The target is an enzyme of heme biosynthesis from Cytophagales, possibly a single domain of it.

Target sequence: METTNSRLTQLLSFYEEDPNDPFTLYALAMEYRPTDTGKARFFYEKLMAEHPEYVGTYYHAASLYLQLEEPELAQQAYQKGMQVSRQSGQLHAFSELQQAYNKMMGLDYEDD

Starting nanobody (both chains are numbered sequentially): EVQLVESGGGLVQAGGSLRLSCVASGITGRLDAMAWYRQPPGNERDWVATILGSRQSYADSVKGRFTVSRDNAKNTLYLQMNSLEPEDTATYYCWDYLRKIWGQGTLVTVSS

All structures and changes in binding described here are computed predictions, not measurements.

Trial 1 is Tyr97→Phe + Leu98→Thr, in the binder's CDR3. In the starting design, which is the first baseline, Tyr97 rests against target Leu11 and Ala27, and Leu98 against target Tyr26. With these mutations, predicted binding gets worse. The variant has no reliable placement on the target. Threonine may be too short and polar to cover Tyr26, though the two mutations cannot be separated here.

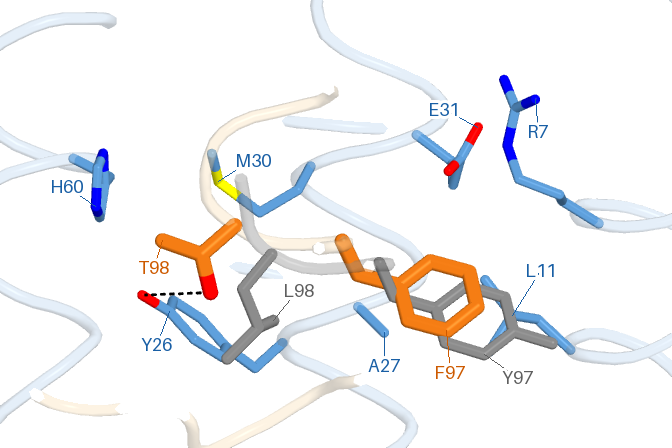
Tyr97→Phe + Leu98→Thr near target Leu11, Tyr26 and Ala27, with old side chains gray, new ones orange and target residues blue. Throughout, dashed lines are the polar contacts of just the one model drawn; a bond that most other predictions lack is treated as absent in the text.

Trial 2 is Asp32→Val + Ser57→Arg + Tyr97→Phe, one mutation in each CDR. Asp32 touches target Phe23, Ser57 touches target Phe14, and Tyr97 lies on target Leu11 and Ala27. In this variant, the binder's predicted hold is stronger, and it becomes the baseline. Val32 stays on Phe23, Arg57 keeps Phe14 and adds a salt bridge to target Glu17, and Phe97 meets target Arg7 and Leu11. Removing a charge from an aromatic surface and pairing opposite charges could both help, but no mutation can take the credit alone.

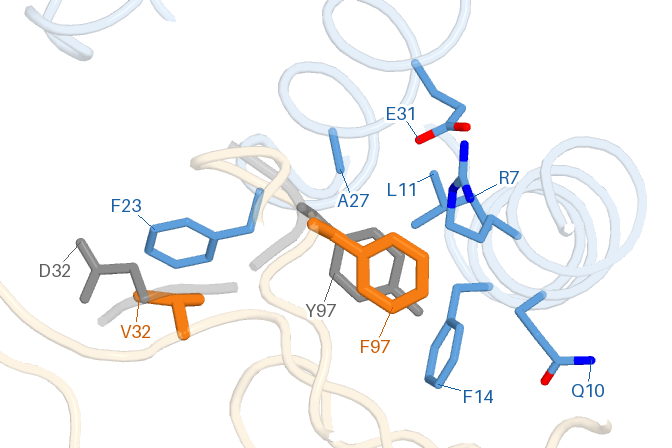
Tyr97→Phe and Asp32→Val, with target Arg7, Leu11 and Phe23.

Trial 3 is Val32→Ile + Arg57→Ser + Lys100→Arg. Val32 sits on target Phe23, Arg57 on target Phe14 and Glu17, and CDR3's Lys100 lies along target Met30, hydrogen-bonding to its backbone. For this variant, the interface is predicted to bind far worse. No dependable pose emerges. Serine cannot form the salt bridge to Glu17, which is one plausible cost.

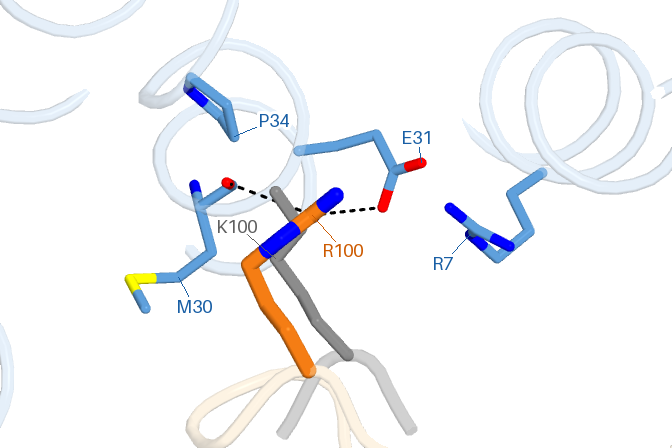
Lys100→Arg, with target Arg7, Met30 and Glu31.

Trial 4 is Thr28→Leu + Arg57→Val. Thr28, in CDR1, has no lasting contact with the target, while Arg57 covers target Phe14 and pairs with Glu17. The variant's predicted engagement fades sharply. Its position on the target is uncertain. Valine offers a nonpolar surface but neither the reach nor the charge for Glu17, making it the likelier cause.

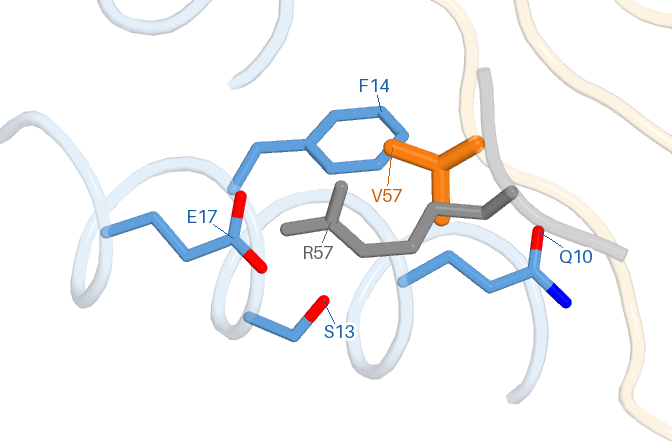
Arg57→Val, with target Ser13, Phe14 and Glu17.

Trial 5 is Arg55→His + Trp95→Tyr + Lys100→Arg. Arg55, in CDR2, forms salt bridges with target Glu17 and Asp21, lies against target Phe14, and hydrogen-bonds to that residue's backbone and to target Thr24. Trp95, in CDR3, touches target Arg7, and Lys100 holds target Met30. Following these mutations, the binder is expected to bind much less tightly. It finds no settled pose. Histidine may fit the acidic patch poorly, and tyrosine offers Arg7 a smaller ring.

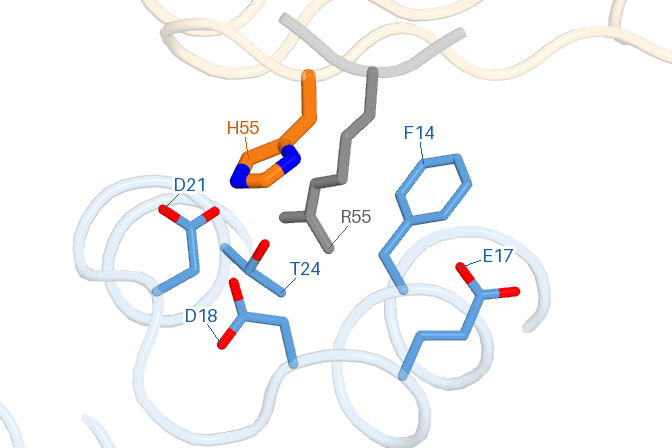
Arg55→His, with target Phe14, Glu17, Asp21 and Thr24.

Trial 6 is Arg55→Glu + Arg57→Ser. Both arginines touch target Phe14 and pair with Glu17, and Arg55 also reaches target Asp21. The predicted effect on engagement is a large reduction from the baseline. The complex cannot be modelled with confidence. CDR2 loses these positive charges and presents a carboxylate to an acidic patch, so repulsion is a likely contributor.

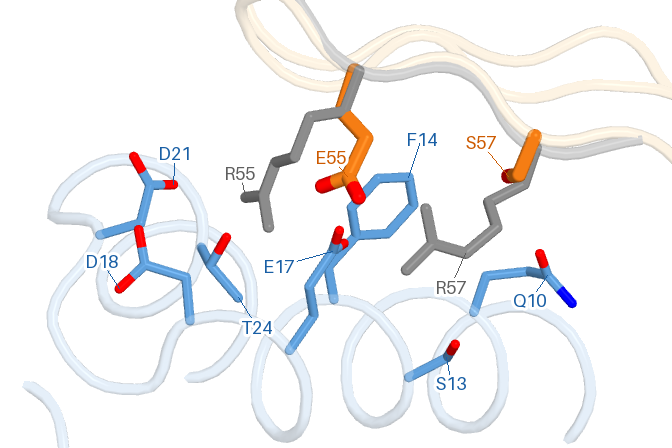
Arg55→Glu + Arg57→Ser laid onto the earlier pose, with target Phe14, Glu17, Asp18 and Asp21.

Trial 7 is Arg55→Lys + Leu98→Ala. Arg55 contacts target Phe14, Glu17, Asp21 and Thr24, and Leu98 covers target Tyr26 and Ala27. When it comes to this pair, predicted binding gets much worse. Again the placement is unreliable. Lysine keeps the charge, though not arginine's shape, and alanine removes most of a hydrophobic side chain. Together with trial 1, this raises the possibility that position 98 needs its bulk.

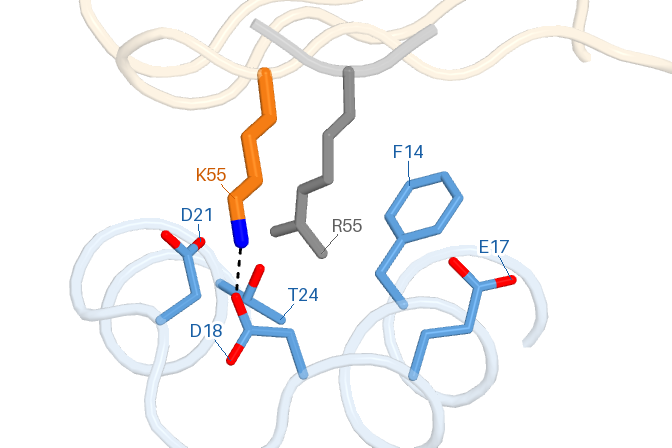
Arg55→Lys, with target Glu17, Asp21 and Thr24.

Trial 8 is Gly53→Glu, at a CDR2 position with no persistent target contact. In this variant, the modelled hold on the target is weaker. Glu53 reaches target Phe23, but an added contact need not be a favorable one. A carboxylate is a poor partner for that ring, and the loop may also need glycine's backbone freedom.

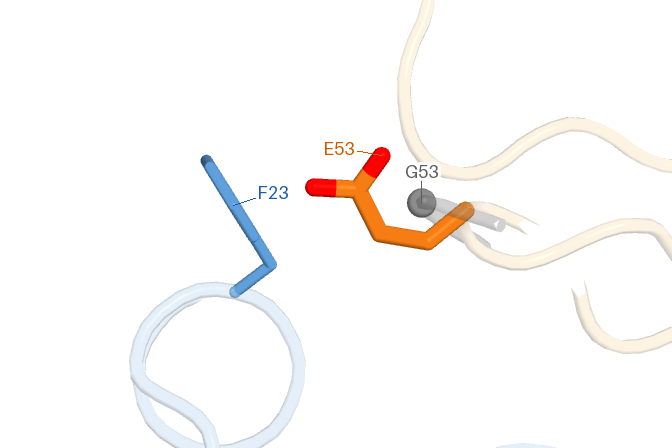
Gly53→Glu, with target Phe23.

Trial 9 is Arg55→Tyr, replacing the side chain that links target Phe14, Glu17, Asp21 and Thr24. For this variant, the interface is predicted to bind far worse. No credible pose is found, and this time the loss belongs to position 55 alone. A rigid, bulky ring may be hard to accommodate among these polar groups, with no salt bridge to compensate.

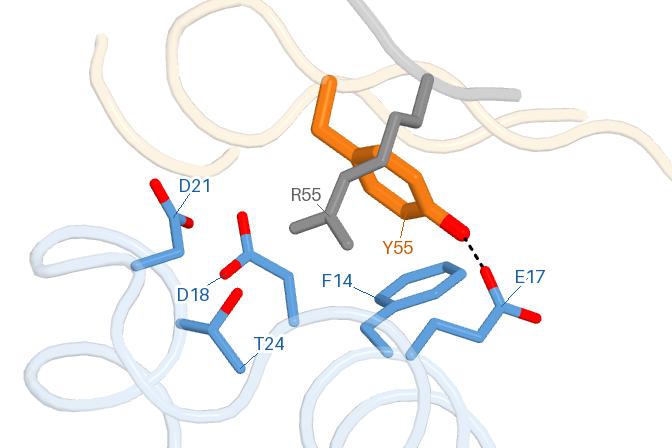
Arg55→Tyr, with target Phe14, Glu17 and Asp21.

Trial 10 is Gln56→Thr + Lys100→Arg. Gln56, in CDR2, makes no regular target contact, and Lys100 touches target Met30 and hydrogen-bonds to its backbone. The variant's predicted engagement intensifies, and it becomes the baseline. Thr56 only grazes target Phe14. Arg100 keeps the Met30 contacts, extends to target Glu31 and Pro34, and forms a salt bridge with Glu31, despite sitting near the like charge of target Arg7. That bridge may explain the gain, although Thr56 could contribute. The losses in trials 3 and 5 therefore probably came from the mutations accompanying Arg100.

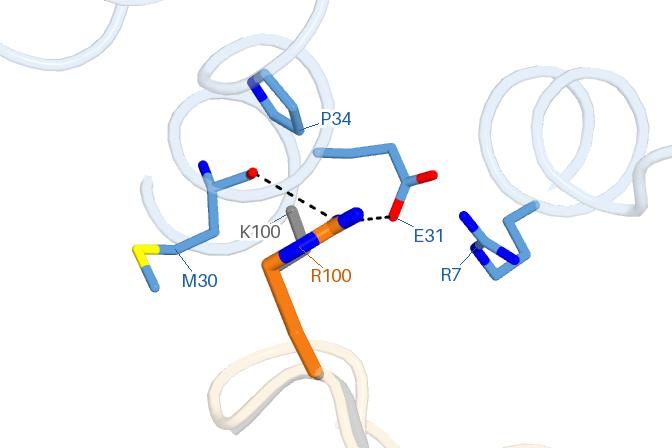
Lys100→Arg, with target Arg7, Met30, Glu31 and Pro34.

Trial 11 is Leu52→Asp + Thr56→Val, both in CDR2. Leu52 nestles among target Phe14, Phe23 and Thr24, while Thr56 skims Phe14. Following these mutations, the binder is expected to bind less tightly. The pose shifts, Asp52 retains only Phe23, and Val56 has no lasting contact. Framework Tyr37 also loses its hydrogen bond to target Ser6. A charge between the aromatic rings is probably a poor substitute for leucine.

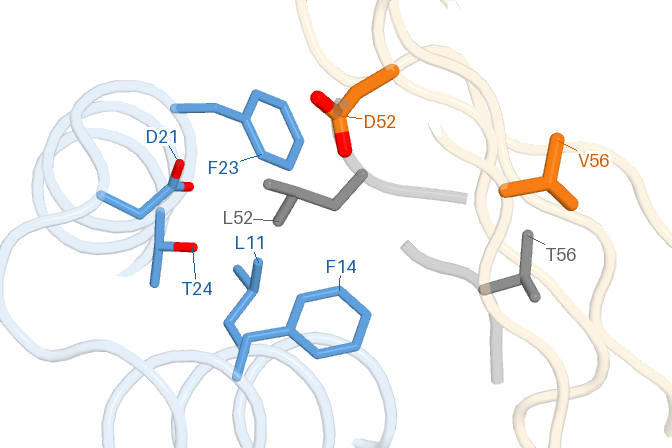
Leu52→Asp + Thr56→Val, with target Phe14, Phe23 and Thr24.

Trial 12 is Leu52→Phe + Phe97→Arg. Leu52 touches target Phe14, Phe23 and Thr24, and Phe97 touches target Arg7 and Leu11. The computed effect is a steep drop in engagement. The binder moves to another site, with Phe52 on target Leu66, Glu69 and Pro71, and Arg97 paired with target Glu72. At the original site, Arg97 would face the positive Arg7 and nonpolar Leu11, which may drive the move.

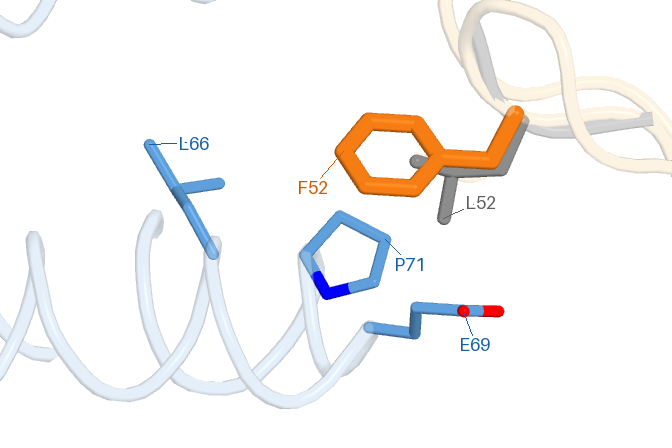
Leu52→Phe, with the old binder laid onto the new pose beside target Leu66, Glu69 and Pro71.

Trial 13 is Ala33→Leu, in CDR1, where the alanine makes no sustained target contact. With this mutation, predicted binding gets better, and the variant becomes the baseline. Leu33 reaches target Leu11, probably filling hydrophobic space that a methyl group leaves open. Elsewhere, the binder's Thr50 gains a hydrogen bond to target Gln10, and its Tyr37 lets go of target Arg7.

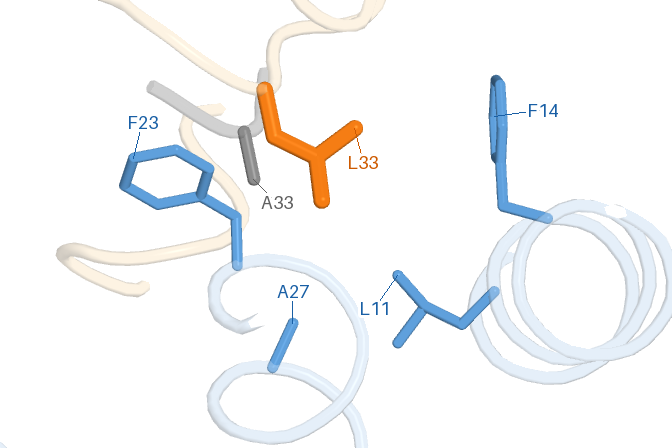
Ala33→Leu, with target Leu11, Phe14 and Phe23.

Trial 14 is Arg30→Lys + Val32→Thr + Phe97→Trp. Arg30, in CDR1, has no stable target contact, Val32 lies on target Phe23, and Phe97 on target Arg7 and Leu11. In this variant, the predicted hold is much weaker. The new residues keep the same partners, so their contacts alone do not explain the loss. However, the binder's Tyr37 leaves target Thr3 and Ser6 for Arg7. The larger tryptophan may disturb that framework contact, and threonine brings a hydroxyl to a nonpolar spot.

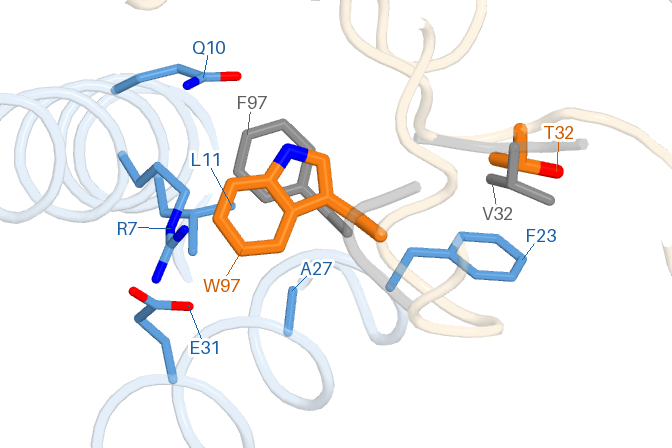
Phe97→Trp and Val32→Thr, with target Arg7, Leu11 and Phe23.

Trial 15 is Leu52→Asp + Phe97→Asn + Arg100→Met. In this baseline, Leu52 touches target Phe14, Phe97 touches target Arg7 and Leu11, and Arg100 lies on target Met30 and pairs with Glu31. For this variant, the interface is predicted to bind far worse. No trustworthy pose remains. Hydrophobic contacts turn polar and a salt bridge becomes impossible, so the damage may well be shared.

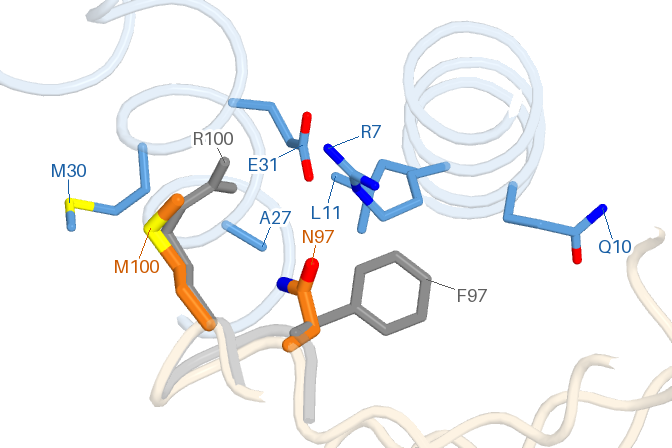
Arg100→Met and Phe97→Asn laid onto the earlier pose, with target Arg7, Leu11, Met30 and Glu31.

Trial 16 is Arg30→Ser, at a CDR1 position with no consistent target contact. The variant's predicted engagement remains about steady, and the baseline is kept. Ser30 makes no regular contact either, and only small adjustments appear in the framework contacts. This position seems to lie outside the working interface.

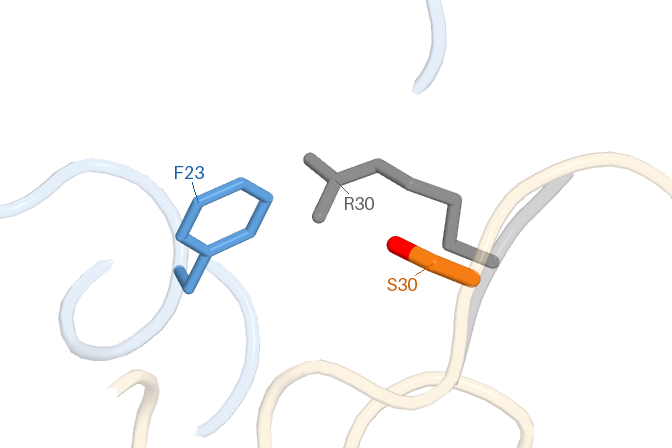
Arg30→Ser, with target Phe23.

Trial 17 is Arg55→Ser + Arg57→Lys. Both arginines touch target Phe14 and form salt bridges with Glu17, and Arg57 also hydrogen-bonds to target Ser13. Following these mutations, the binder is expected to bind about as tightly as the baseline, which stays in place. Lys57 reproduces the contacts of Arg57, while Ser55 only brushes Phe14 and Glu17. Arg55 is thus dispensable in this setting, despite the earlier losses. A small polar residue may fit where larger substitutes do not, or the strengthened baseline may depend less on this position.

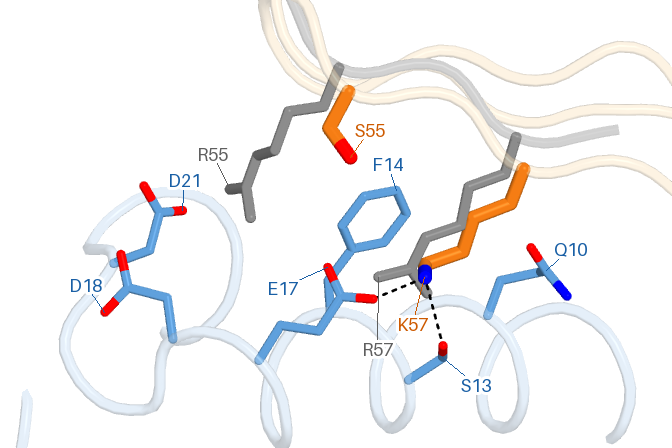
Arg55→Ser + Arg57→Lys, with target Ser13, Phe14 and Glu17.

Trial 18 is Phe97→Met, replacing the ring that lies against target Arg7 and Leu11. The predicted effect is a large reduction in engagement. Met97 keeps Arg7 but loses Leu11, the pose shifts, and the binder's Tyr37 parts from target Thr3 and Ser6. Hydrophobicity alone appears insufficient, and the flat, rigid shape of phenylalanine probably helps seat the binder.

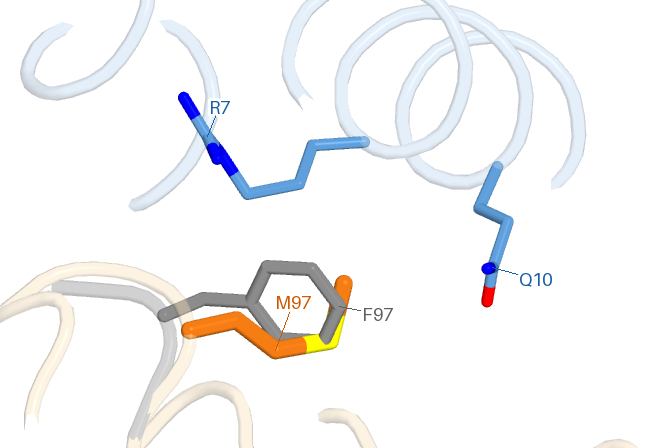
Phe97→Met, with the old binder laid onto the new pose beside target Arg7 and Gln10.

Trial 19 is Thr50→Trp, in CDR2. Thr50 hydrogen-bonds to target Gln10 and touches target Phe14. When it comes to this mutation, predicted binding gets much worse. Trp50 spreads across target Leu11, Phe14, Phe23 and Thr24, but the Gln10 bond is gone and the pose shifts. The binder's Val32 leaves Phe23, and its Tyr37 loses target Thr3 and Ser6. The large ring probably wedges the partners out of their earlier fit.

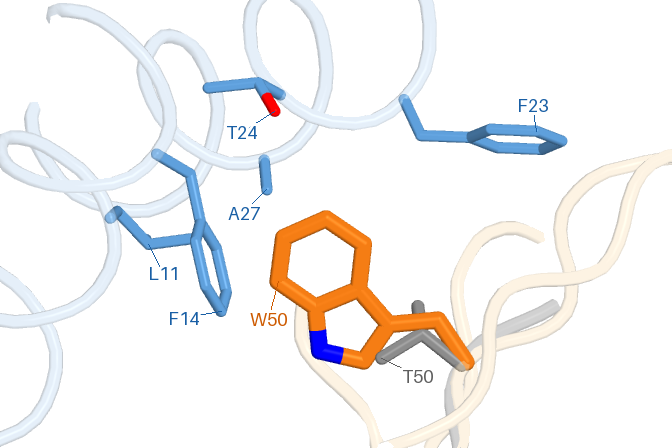
Thr50→Trp, with the old binder laid onto the new pose beside target Leu11, Phe14, Phe23 and Thr24.

The best design overall comes from trial 13 and carries Asp32→Val + Ala33→Leu + Gln56→Thr + Ser57→Arg + Tyr97→Phe + Lys100→Arg. Its interface is modelled with confidence, and it is predicted to bind far better than the starting design.

Final sequence: EVQLVESGGGLVQAGGSLRLSCVASGITGRLVLMAWYRQPPGNERDWVATILGSRTRYADSVKGRFTVSRDNAKNTLYLQMNSLEPEDTATYYCWDFLRRIWGQGTLVTVSS

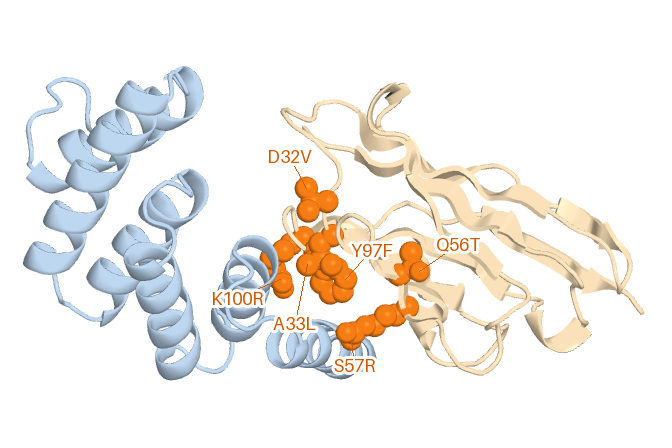
The final complex, with the target pale blue, the binder pale orange and the side chains that differ from the start as orange spheres.

Against this largely helical site, the predictions favor a closely fitted hydrophobic center. The binder's Val32 and Leu98 cover target Phe23, with Leu98 also on Tyr26. Its Leu33 meets target Leu11, Leu52 meets target Phe14, and Phe97 spans target Arg7 and Leu11. Position 50 is better served by a small hydrogen-bonding threonine, facing target Gln10, than by tryptophan.

Around that center, the predictions favor long, positive side chains: arginine or lysine at binder position 57 for target Glu17, and arginine at 100 for target Glu31. Arg55 also pairs with Glu17, though serine is tolerated there alongside Lys57. The binder's Tyr37, Arg45, Trp47, Trp95 and Trp102 support the target stretch from Thr3 to Gln10, and several weaker variants lose the hydrogen bond from Tyr37 to target Ser6.

The predictions argue against acidic residues at binder positions 52, 53 and 55, large rings at 50 and 55, replacing Phe97, and shortening Leu98, although several of these were tried only in combination. Added bulk is favored where it appears to fill a gap, as at position 33, and disfavored where its new contacts come at the expense of the established pose.